# Nanobody substitutions against an Alteromonadales phage transcriptional regulator

The surface this nanobody covered on its target, a phage transcriptional regulator from Alteromonadales (possibly a single domain of it), combined a largely hydrophobic helical face, an acidic loop and a stretch of strand and loop bearing an arginine. All structures and binding effects described here were computed, not measured, and may be mistaken.

Target sequence: MSATNSIVNYEKGAMKIIRNKQTYSARLLKLEEVLNLLSISKAYHFALLNEESKSFDPAYPKQISIGIRAVRYSEKELLEWIEIKKSGGRA

Starting nanobody: QVQLVESGGGLVQAGDSLRLSCAASGRTSRIYAMAWFRQAPGKEREFVAAISWSGGETYYADSVRGRFTISKDNAKNTVNLRMNSLKSEDTAIYYCAAATLFDIDQIPDTDFYFYWGQGTQVTVSS

Predicted starting complex, target first:
């Protein structure tokens, strides 16, 4: 347990530090979890990653290979990307 | 930009063999996987076979496993589909597709592929 754990709310399933909503998770997400988190289609997700797509976004989190055939995405990077979109995308 | 051009389609009889080719040109260094999909009249486009670019690993739909063989020619940036023991159910427009990312779980999904050819007709008569 880290030194910050002593300030954590130990209610069921909540083992994270809760008092700071900007605390980033170290979780790696599967594609389905990314799509749910962002409420986007699979096609759009891949368009954000493709340099030749009109939707390409160089700030969008890149794939992480863990092992030979497992691909994941950093939850921390996804949350940071959301904050960039909130700042630049308000209409 | 990547362009894909299919060739080798045609009319054959059940039990015959046919070989499709897909030539990739343009910025082909960005291709990580290539695949064949097919679309029969009135049906949705379905996965047939794929090959990873660097490792040459192959993937097949259950309906074609053991009958079709996908291979690649790195020198020519081409992918081939040898189709043996053809059935009337194999009648379709066959499309070549290319992905610029690698994700083994997404290989059968049309949304994974960014580049597509115009397709080549394969017709299998009884």
């Amino acid at each position: 347990m880290s030194a910050t754990n002593s300030i954590v709310n130990y209610e069921k399933g909540a083992m994270k530090i809760i008092r700071n909503k900007q605390t980033y998770s170290a979780r790696l997400l599967k594609l389905e979890e990314v799509l749910n988190l962002l409420s986007i289609s699979k096609a759009y997700h891949f368009a954000l990653l493709n340099e030749e797509s009109k939707s390409f976004d160089p700030a969008y989190p890149k794939q992480i290979s863990i092992g030979i055939r497992a691909v994941r995405y950093s939850e921390k990077e996804l949350l940071e990307w959301i904050e960039i979109k909130k700042s630049g995308g308000r209409a | 930009q990547v362009q894909l051009v299919e060739s080798g389609g045609g009319l054959v009889q059940a039990g015959d063999s046919l070989r499709l080719s897909c030539a990739a040109s343009g910025r082909t260094s960005r291709i990580y996987a290539m695949a064949w999909f097919r679309q029969a009249p009135g049906k949705e486009r379905e996965f047939v076979a794929a090959i990873s670019w660097s490792g040459g690993e192959t993937y097949y739909a259950d309906s074609v496993r053991g009958r079709f063989t996908i291979s690649k020619d790195n020198a020519k940036n081409t992918v081939n589909l040898r189709m043996n023991s053809l059935k009337s159910e194999d009648t379709a427009i066959y499309y070549c597709a290319a992905a610029t990312l690698f994700d083994i779980d997404q290989i059968p999904d049309t949304d994974f592929y960014f580049y597509w050819g115009q397709g080549t007709q394969v017709t299998v008569s009884s």

Numbering runs sequentially along each chain, not by an antibody scheme. At the start, the binder's CDR3 lay across target L31, K42, A43, F46 and L49 on the helices, reaching N50 and E52 on one side and Q63, R69 and V71 on another. Binder R30 and E57 formed salt bridges with target E51 and R69, respectively. Each mutant was built on the baseline, the best design up to that point. Substitutions always refer to the binder.

## L101P/F102L/I104Y

In CDR3, L101 rested against target F46, L49 and Q63, F102 grazed Q63 and V71, and I104 leaned on R69. The mutant ranked lower and could not be placed reliably on the target. Proline's constraint on the backbone or tyrosine's bulk may have disturbed the loop, but the three effects could not be separated.

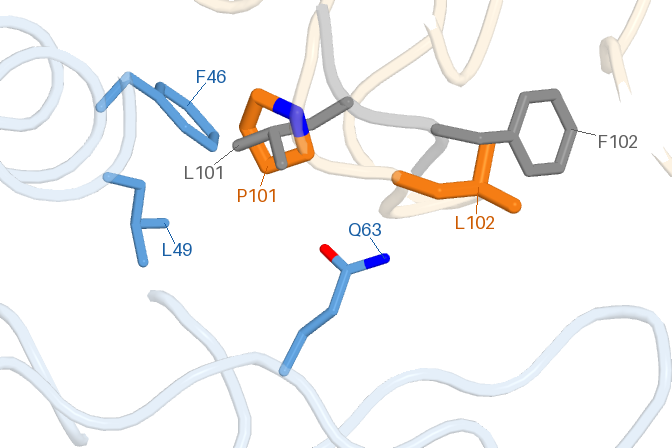
L101P and F102L near target F46, L49 and Q63, with old side chains in gray, new ones in orange and target residues in blue. The close-ups each come from a single predicted structure, whose polar contacts are dashed; the text goes by what most predictions agree on, which may be fewer bonds.

## A33S/L101G

A33 in CDR1 had no lasting contact, while L101 lay on target F46, L49 and Q63. The result was a predicted loss, with no trustworthy binding mode. Glycine removes the side chain and frees the backbone, which may have loosened CDR3, although the serine could also have contributed.

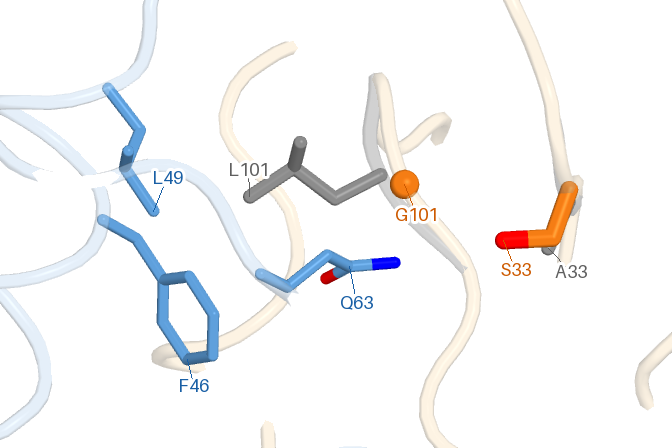
L101G and A33S, shown with target F46, L49 and Q63.

## R27S/R30K/Y59K

In CDR1, R27 brushed target E52 and R30 paired with E51; Y59 in CDR2 just reached R69. Predicted affinity was essentially unchanged, and the baseline stayed. K30 kept the salt bridge, S27 still brushed E52, and K59 had no steady partner. Either positive side chain seemed adequate opposite E51.

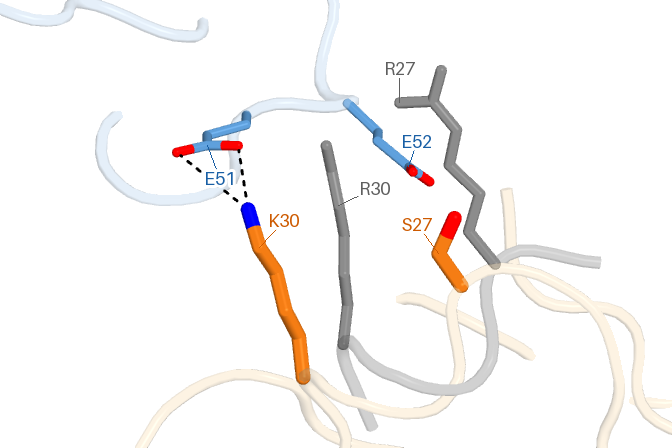
R30K and R27S beside target E51 and E52.

## D103N/Y115R

Both positions lie in CDR3: D103 sat against target V71, and Y115 pressed on E52 and hydrogen-bonded to it. This pair came out behind in the prediction, leaving the pose uncertain. Arginine might seem suited to an acidic loop, but it lacks tyrosine's flat ring. Losing that ring, or the charge at 103, could have been responsible.

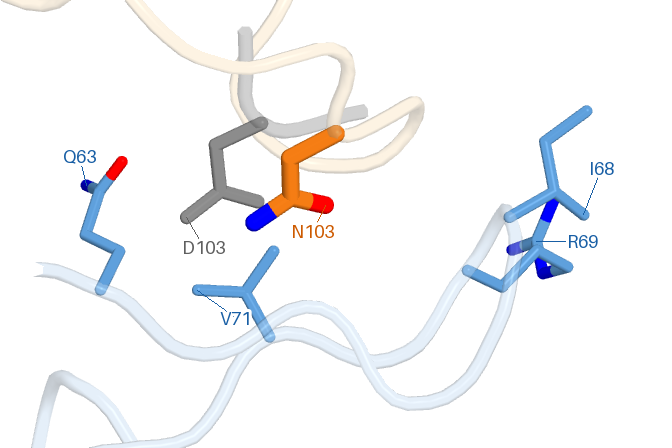
D103N among target Q63, I68, R69 and V71.

## T100P/L101A

T100 in CDR3 made only glancing contact with target N50, next to L101 on F46, L49 and Q63. The mutant ranked higher and became the baseline.

The binder shifted, with A101 resting on target Q63 and P100 just reaching it. Binder I104 gained a backbone-to-backbone hydrogen bond with target R69, D111 met F46, and F114 met L49. F114 left target E52 and S53, and Q106 stopped packing against K42. A smaller residue at 101 may have let the loop reseat, but size alone could not be the rule, given the earlier glycine mutant. Neither substitution was tested alone.

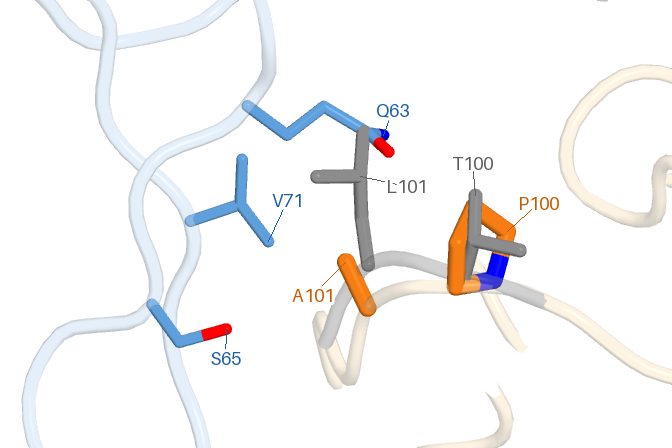
L101A and T100P with target Q63, S65 and V71, the old binder superimposed on the new pose.

## R30Q/E57L

In the shifted baseline, R30 only skimmed target E51, while E57 in CDR2 held its salt bridge to R69. Predicted affinity fell, and no dependable pose emerged. Both substitutions removed a charge facing an opposite one. Since E57 had the firmer contact, its loss was the likelier cause.

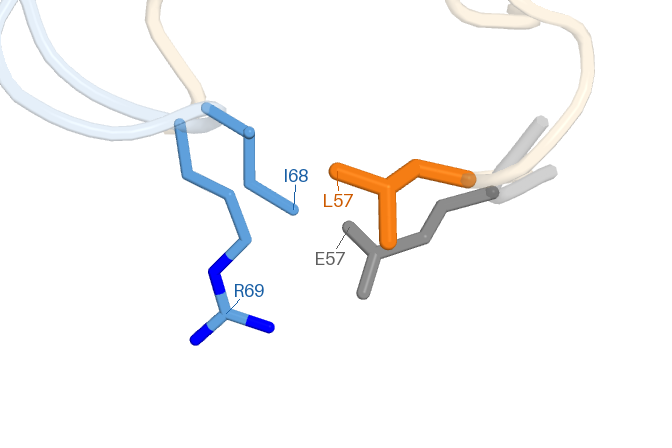
E57L next to target I68 and R69.

## I104P/D111N/Y115V

I104 made the backbone hydrogen bond to target R69, D111 lay on A43 and F46, and Y115 covered E51 and E52, hydrogen-bonding to E51. The mutant ranked far lower, and its placement was unreliable. Proline has no backbone NH to donate, and valine has neither ring nor hydroxyl, so separate CDR3 anchors may have failed together.

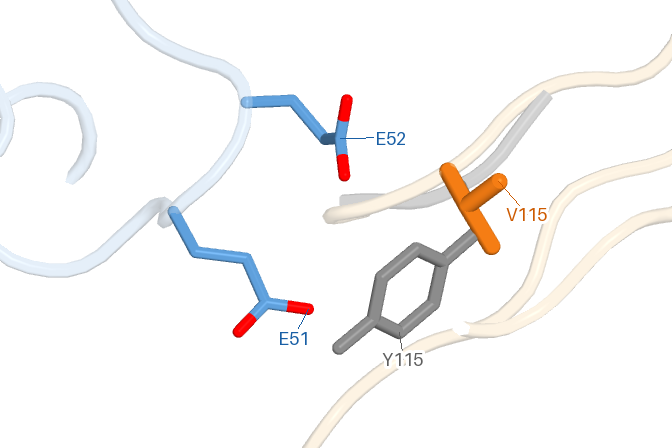
Y115V with target E51 and E52, the mutant superimposed on the earlier design's pose.

## F112Y/F114M

These CDR3 phenylalanines covered the hydrophobic patch, F112 on target F46 and F114 on L49 and N50. A large predicted loss followed, without a credible pose. Tyrosine brought a polar hydroxyl to the patch, and methionine exchanged a rigid ring for a flexible chain; either could have spoiled the fit.

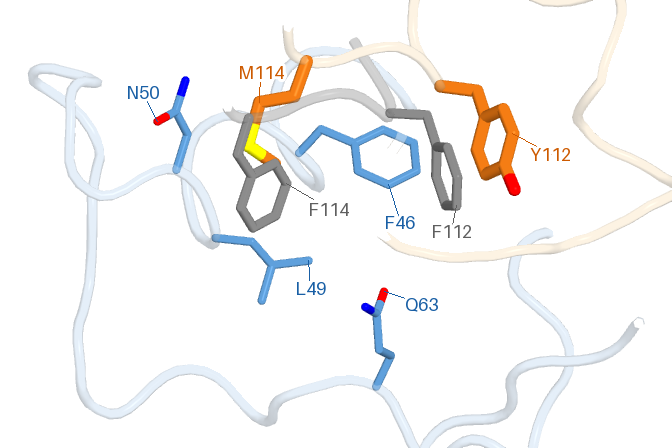
F114M and F112Y facing target F46, L49, N50 and Q63.

## F112Y/F114L

The same rings, on target F46 and on L49 and N50, were replaced again, with leucine at 114. This too was computed to be strongly unfavorable, with no reliable placement. Hydrophobicity at 114 was apparently not enough, at least alongside F112Y.

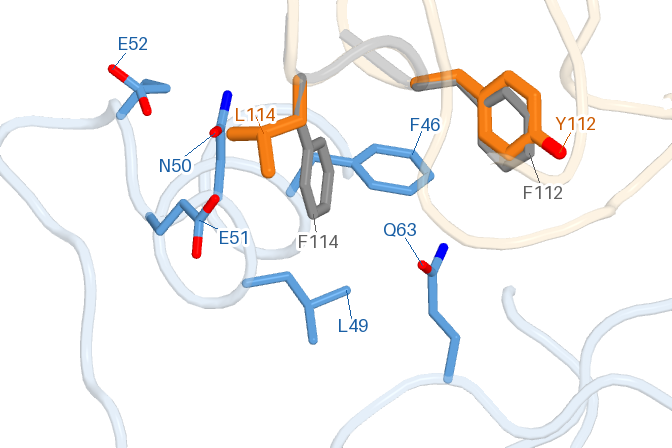
F114L and F112Y overlaid on the earlier design's pose, with target F46, L49, N50, E51, E52 and Q63.

## A33T/P100R/P108S

A33 in CDR1 and P108 in CDR3 had no stable target contact, and P100 lightly touched target Q63. The mutant ranked about level with the baseline and was not kept. R100 formed a salt bridge with target E51 and binder D103 met A70, but Y115 stopped packing on E51. T33 and S108 found no partner. The new bridge may merely have traded one E51 contact for another, and proline at 100 appeared replaceable.

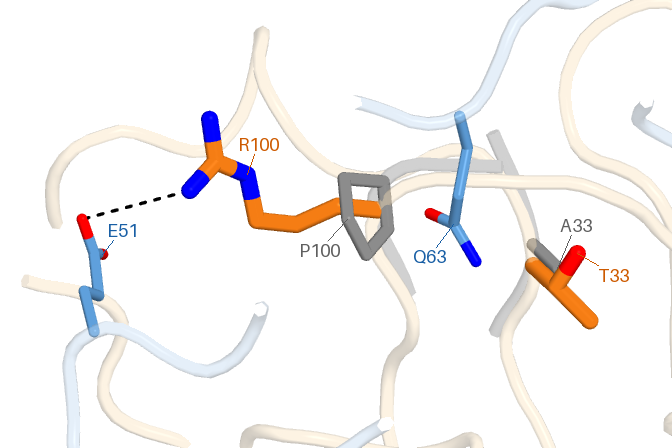
P100R and A33T, drawn with target E51 and Q63.

## P108T/Y113W

Within CDR3, P108 stood clear of the target and Y113 grazed target N50. Predicted affinity rose, making this the new baseline. T108 remained out of contact and W113 still only grazed N50, though binder E57 now lay against target I68. The contacts hardly explained the gain; an effect on the loop's own shape was possible.

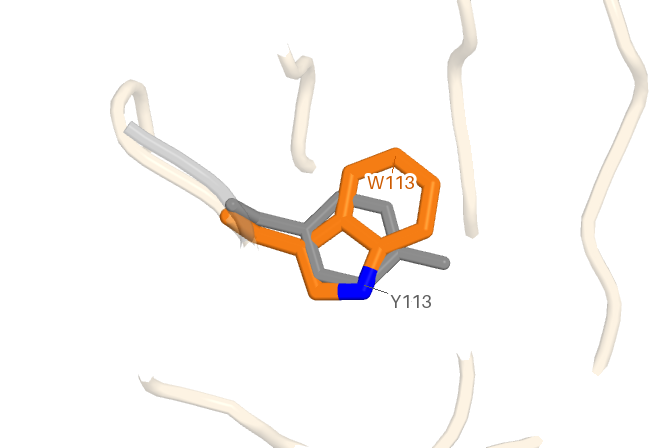
Y113W, with no target residue close enough to be drawn.

## D103P/F114I

D103 rested on target V71, and F114 on L49 and N50. The pair came out far behind in the prediction, and the pose was unresolved. F112 was intact this time, which strengthened the suspicion that 114 needed its ring. However, a proline just before I104 could itself have distorted the backbone facing target R69.

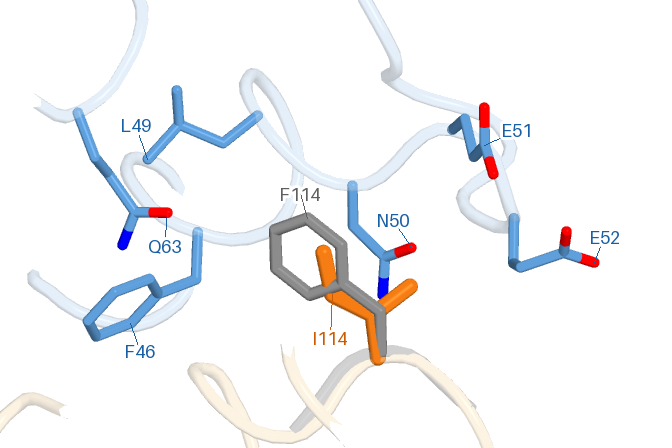
F114I superimposed on the earlier design's pose, near target F46, L49, N50, E51, E52 and Q63.

## F112Y/F114N

With F112 on target F46 and F114 on L49 and N50, this mutant combined the tyrosine with a small polar residue. Predicted affinity fell sharply. Y112 still lay on F46, whereas N114 reached N50 but no longer L49. Uncovering that leucine probably accounted for part of the loss.

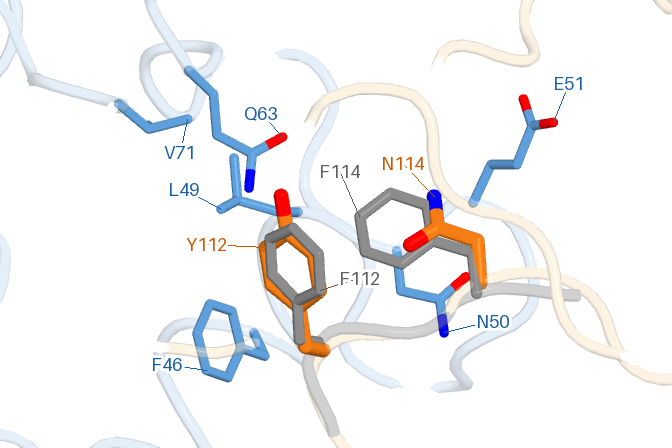
F114N and F112Y with target F46, L49, N50, E51, Q63 and V71.

## Y32K/Y59D/D109N

Y32 in CDR1 had no steady contact, Y59 in CDR2 was by now hydrogen-bonded to target R69, and D109 in CDR3 formed a salt bridge with K42. The combination was computed to be favorable and was carried forward as the baseline.

Neither K32 nor D59 engaged the target, and N109 only brushed K42 and F46. Binder E57 moved from target I68 to pack along R69, while Q106 lost its hydrogen bond to K42. These contacts gave no clear reason for the gain, but suggested that polar bonds to K42 were dispensable.

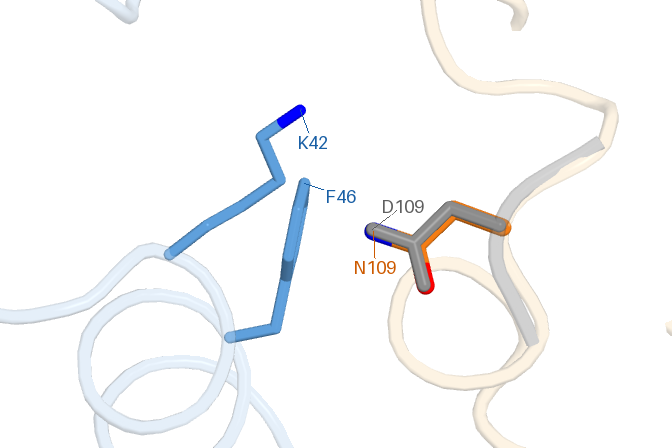
D109N beside target K42 and F46.

## I104L/I107Y

In CDR3, I104 lay along target R69 and hydrogen-bonded to its backbone, while I107 had no lasting contact. The predicted loss was large. L104 still touched R69, but the backbone bond disappeared, as did binder F102's packing on R69; Y107 gained nothing. Isoleucine's β-branching favors an extended backbone and may have held the pairing in place, though the bulkier residue at 107 could also have moved the loop.

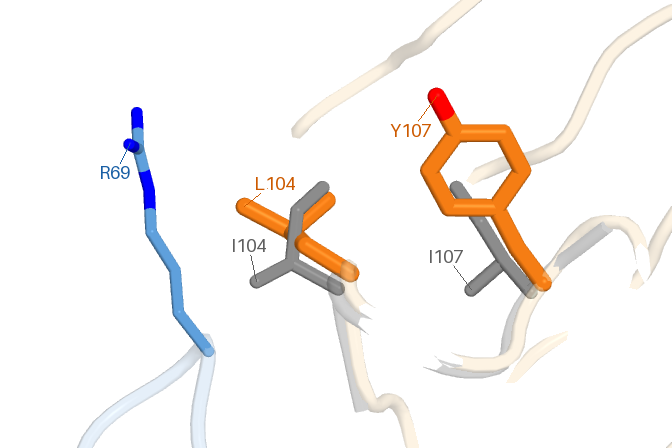
I104L and I107Y with target R69.

## D111W/F112Y

D111 sat on target A43 and F46, and F112 on F46. The mutant ranked lower. W111 kept both contacts and added K42, and Y112 stayed on F46, so broader coverage brought no net predicted benefit. Crowding by tryptophan or the tyrosine hydroxyl may have been at fault. This loss was smaller than those pairing F112Y with a change at 114, again implicating F114.

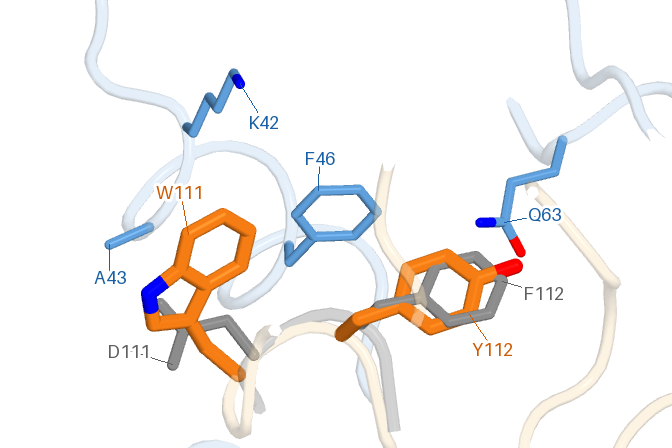
D111W and F112Y against target K42, A43, F46 and Q63.

## R30Y/Y115S

Both residues faced the acidic loop: R30 formed a salt bridge with target E51, and Y115 hydrogen-bonded to E51 while covering it and E52. The mutant came out far behind in the prediction and had no reliable pose. Tyrosine lacks arginine's charge, and serine is probably too short to replace Y115, so the hold on this loop was likely weakened from both sides.

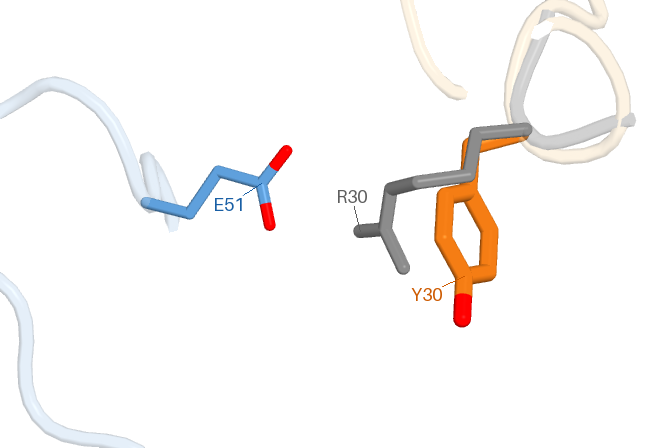
R30Y near target E51, the mutant overlaid on the earlier design's pose.

## The final design and what the target favors

The best design was Y32K/Y59D/T100P/L101A/P108T/D109N/Y113W. It ranked far higher than the start, and its interface was predicted with confidence.

Final sequence: QVQLVESGGGLVQAGDSLRLSCAASGRTSRIKAMAWFRQAPGKEREFVAAISWSGGETDYADSVRGRFTISKDNAKNTVNLRMNSLKSEDTAIYYCAAAPAFDIDQITNTDFWFYWGQGTQVTVSS

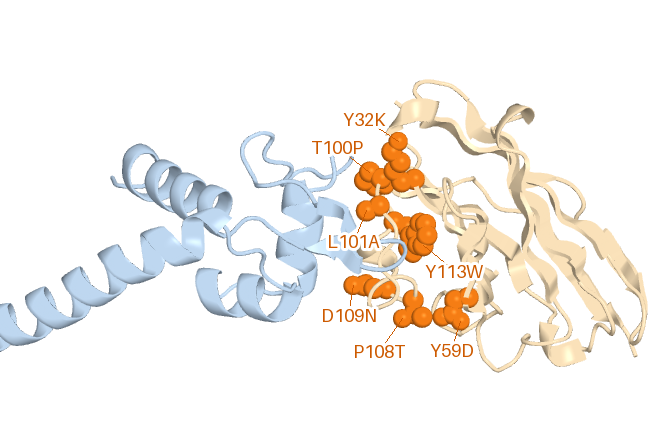
The whole final complex, with the target in pale blue, the binder in pale orange and side chains that differ from the start as orange spheres.

Because substitutions always came in groups, each preference is an inference. On the helical face, the predictions favored phenylalanine at binder 112 over target F46 and especially at 114 over L49 and N50, flanked by Q106 on L31 and F46 and D111 on A43 and F46. Toward target Q63 and V71, they favored a small alanine at 101 and aspartate at 103. Target R69 was best met by acidic E57, aromatic F102 and β-branched I104 with its backbone hydrogen bond. The acidic loop at E51 and E52 was best served by Y115 and a positive residue at 30.

The predictions argued against mutants that replaced F114 or Y115, added a hydroxyl at 112, neutralized 30 and 57, placed proline at 101, 103 or 104, or put glycine at 101. Extra contacts did not ensure a predicted gain, and the salt bridge to target K42 appeared optional. Peripheral binder positions such as 32, 59, 108 and 113 offered the most room for change.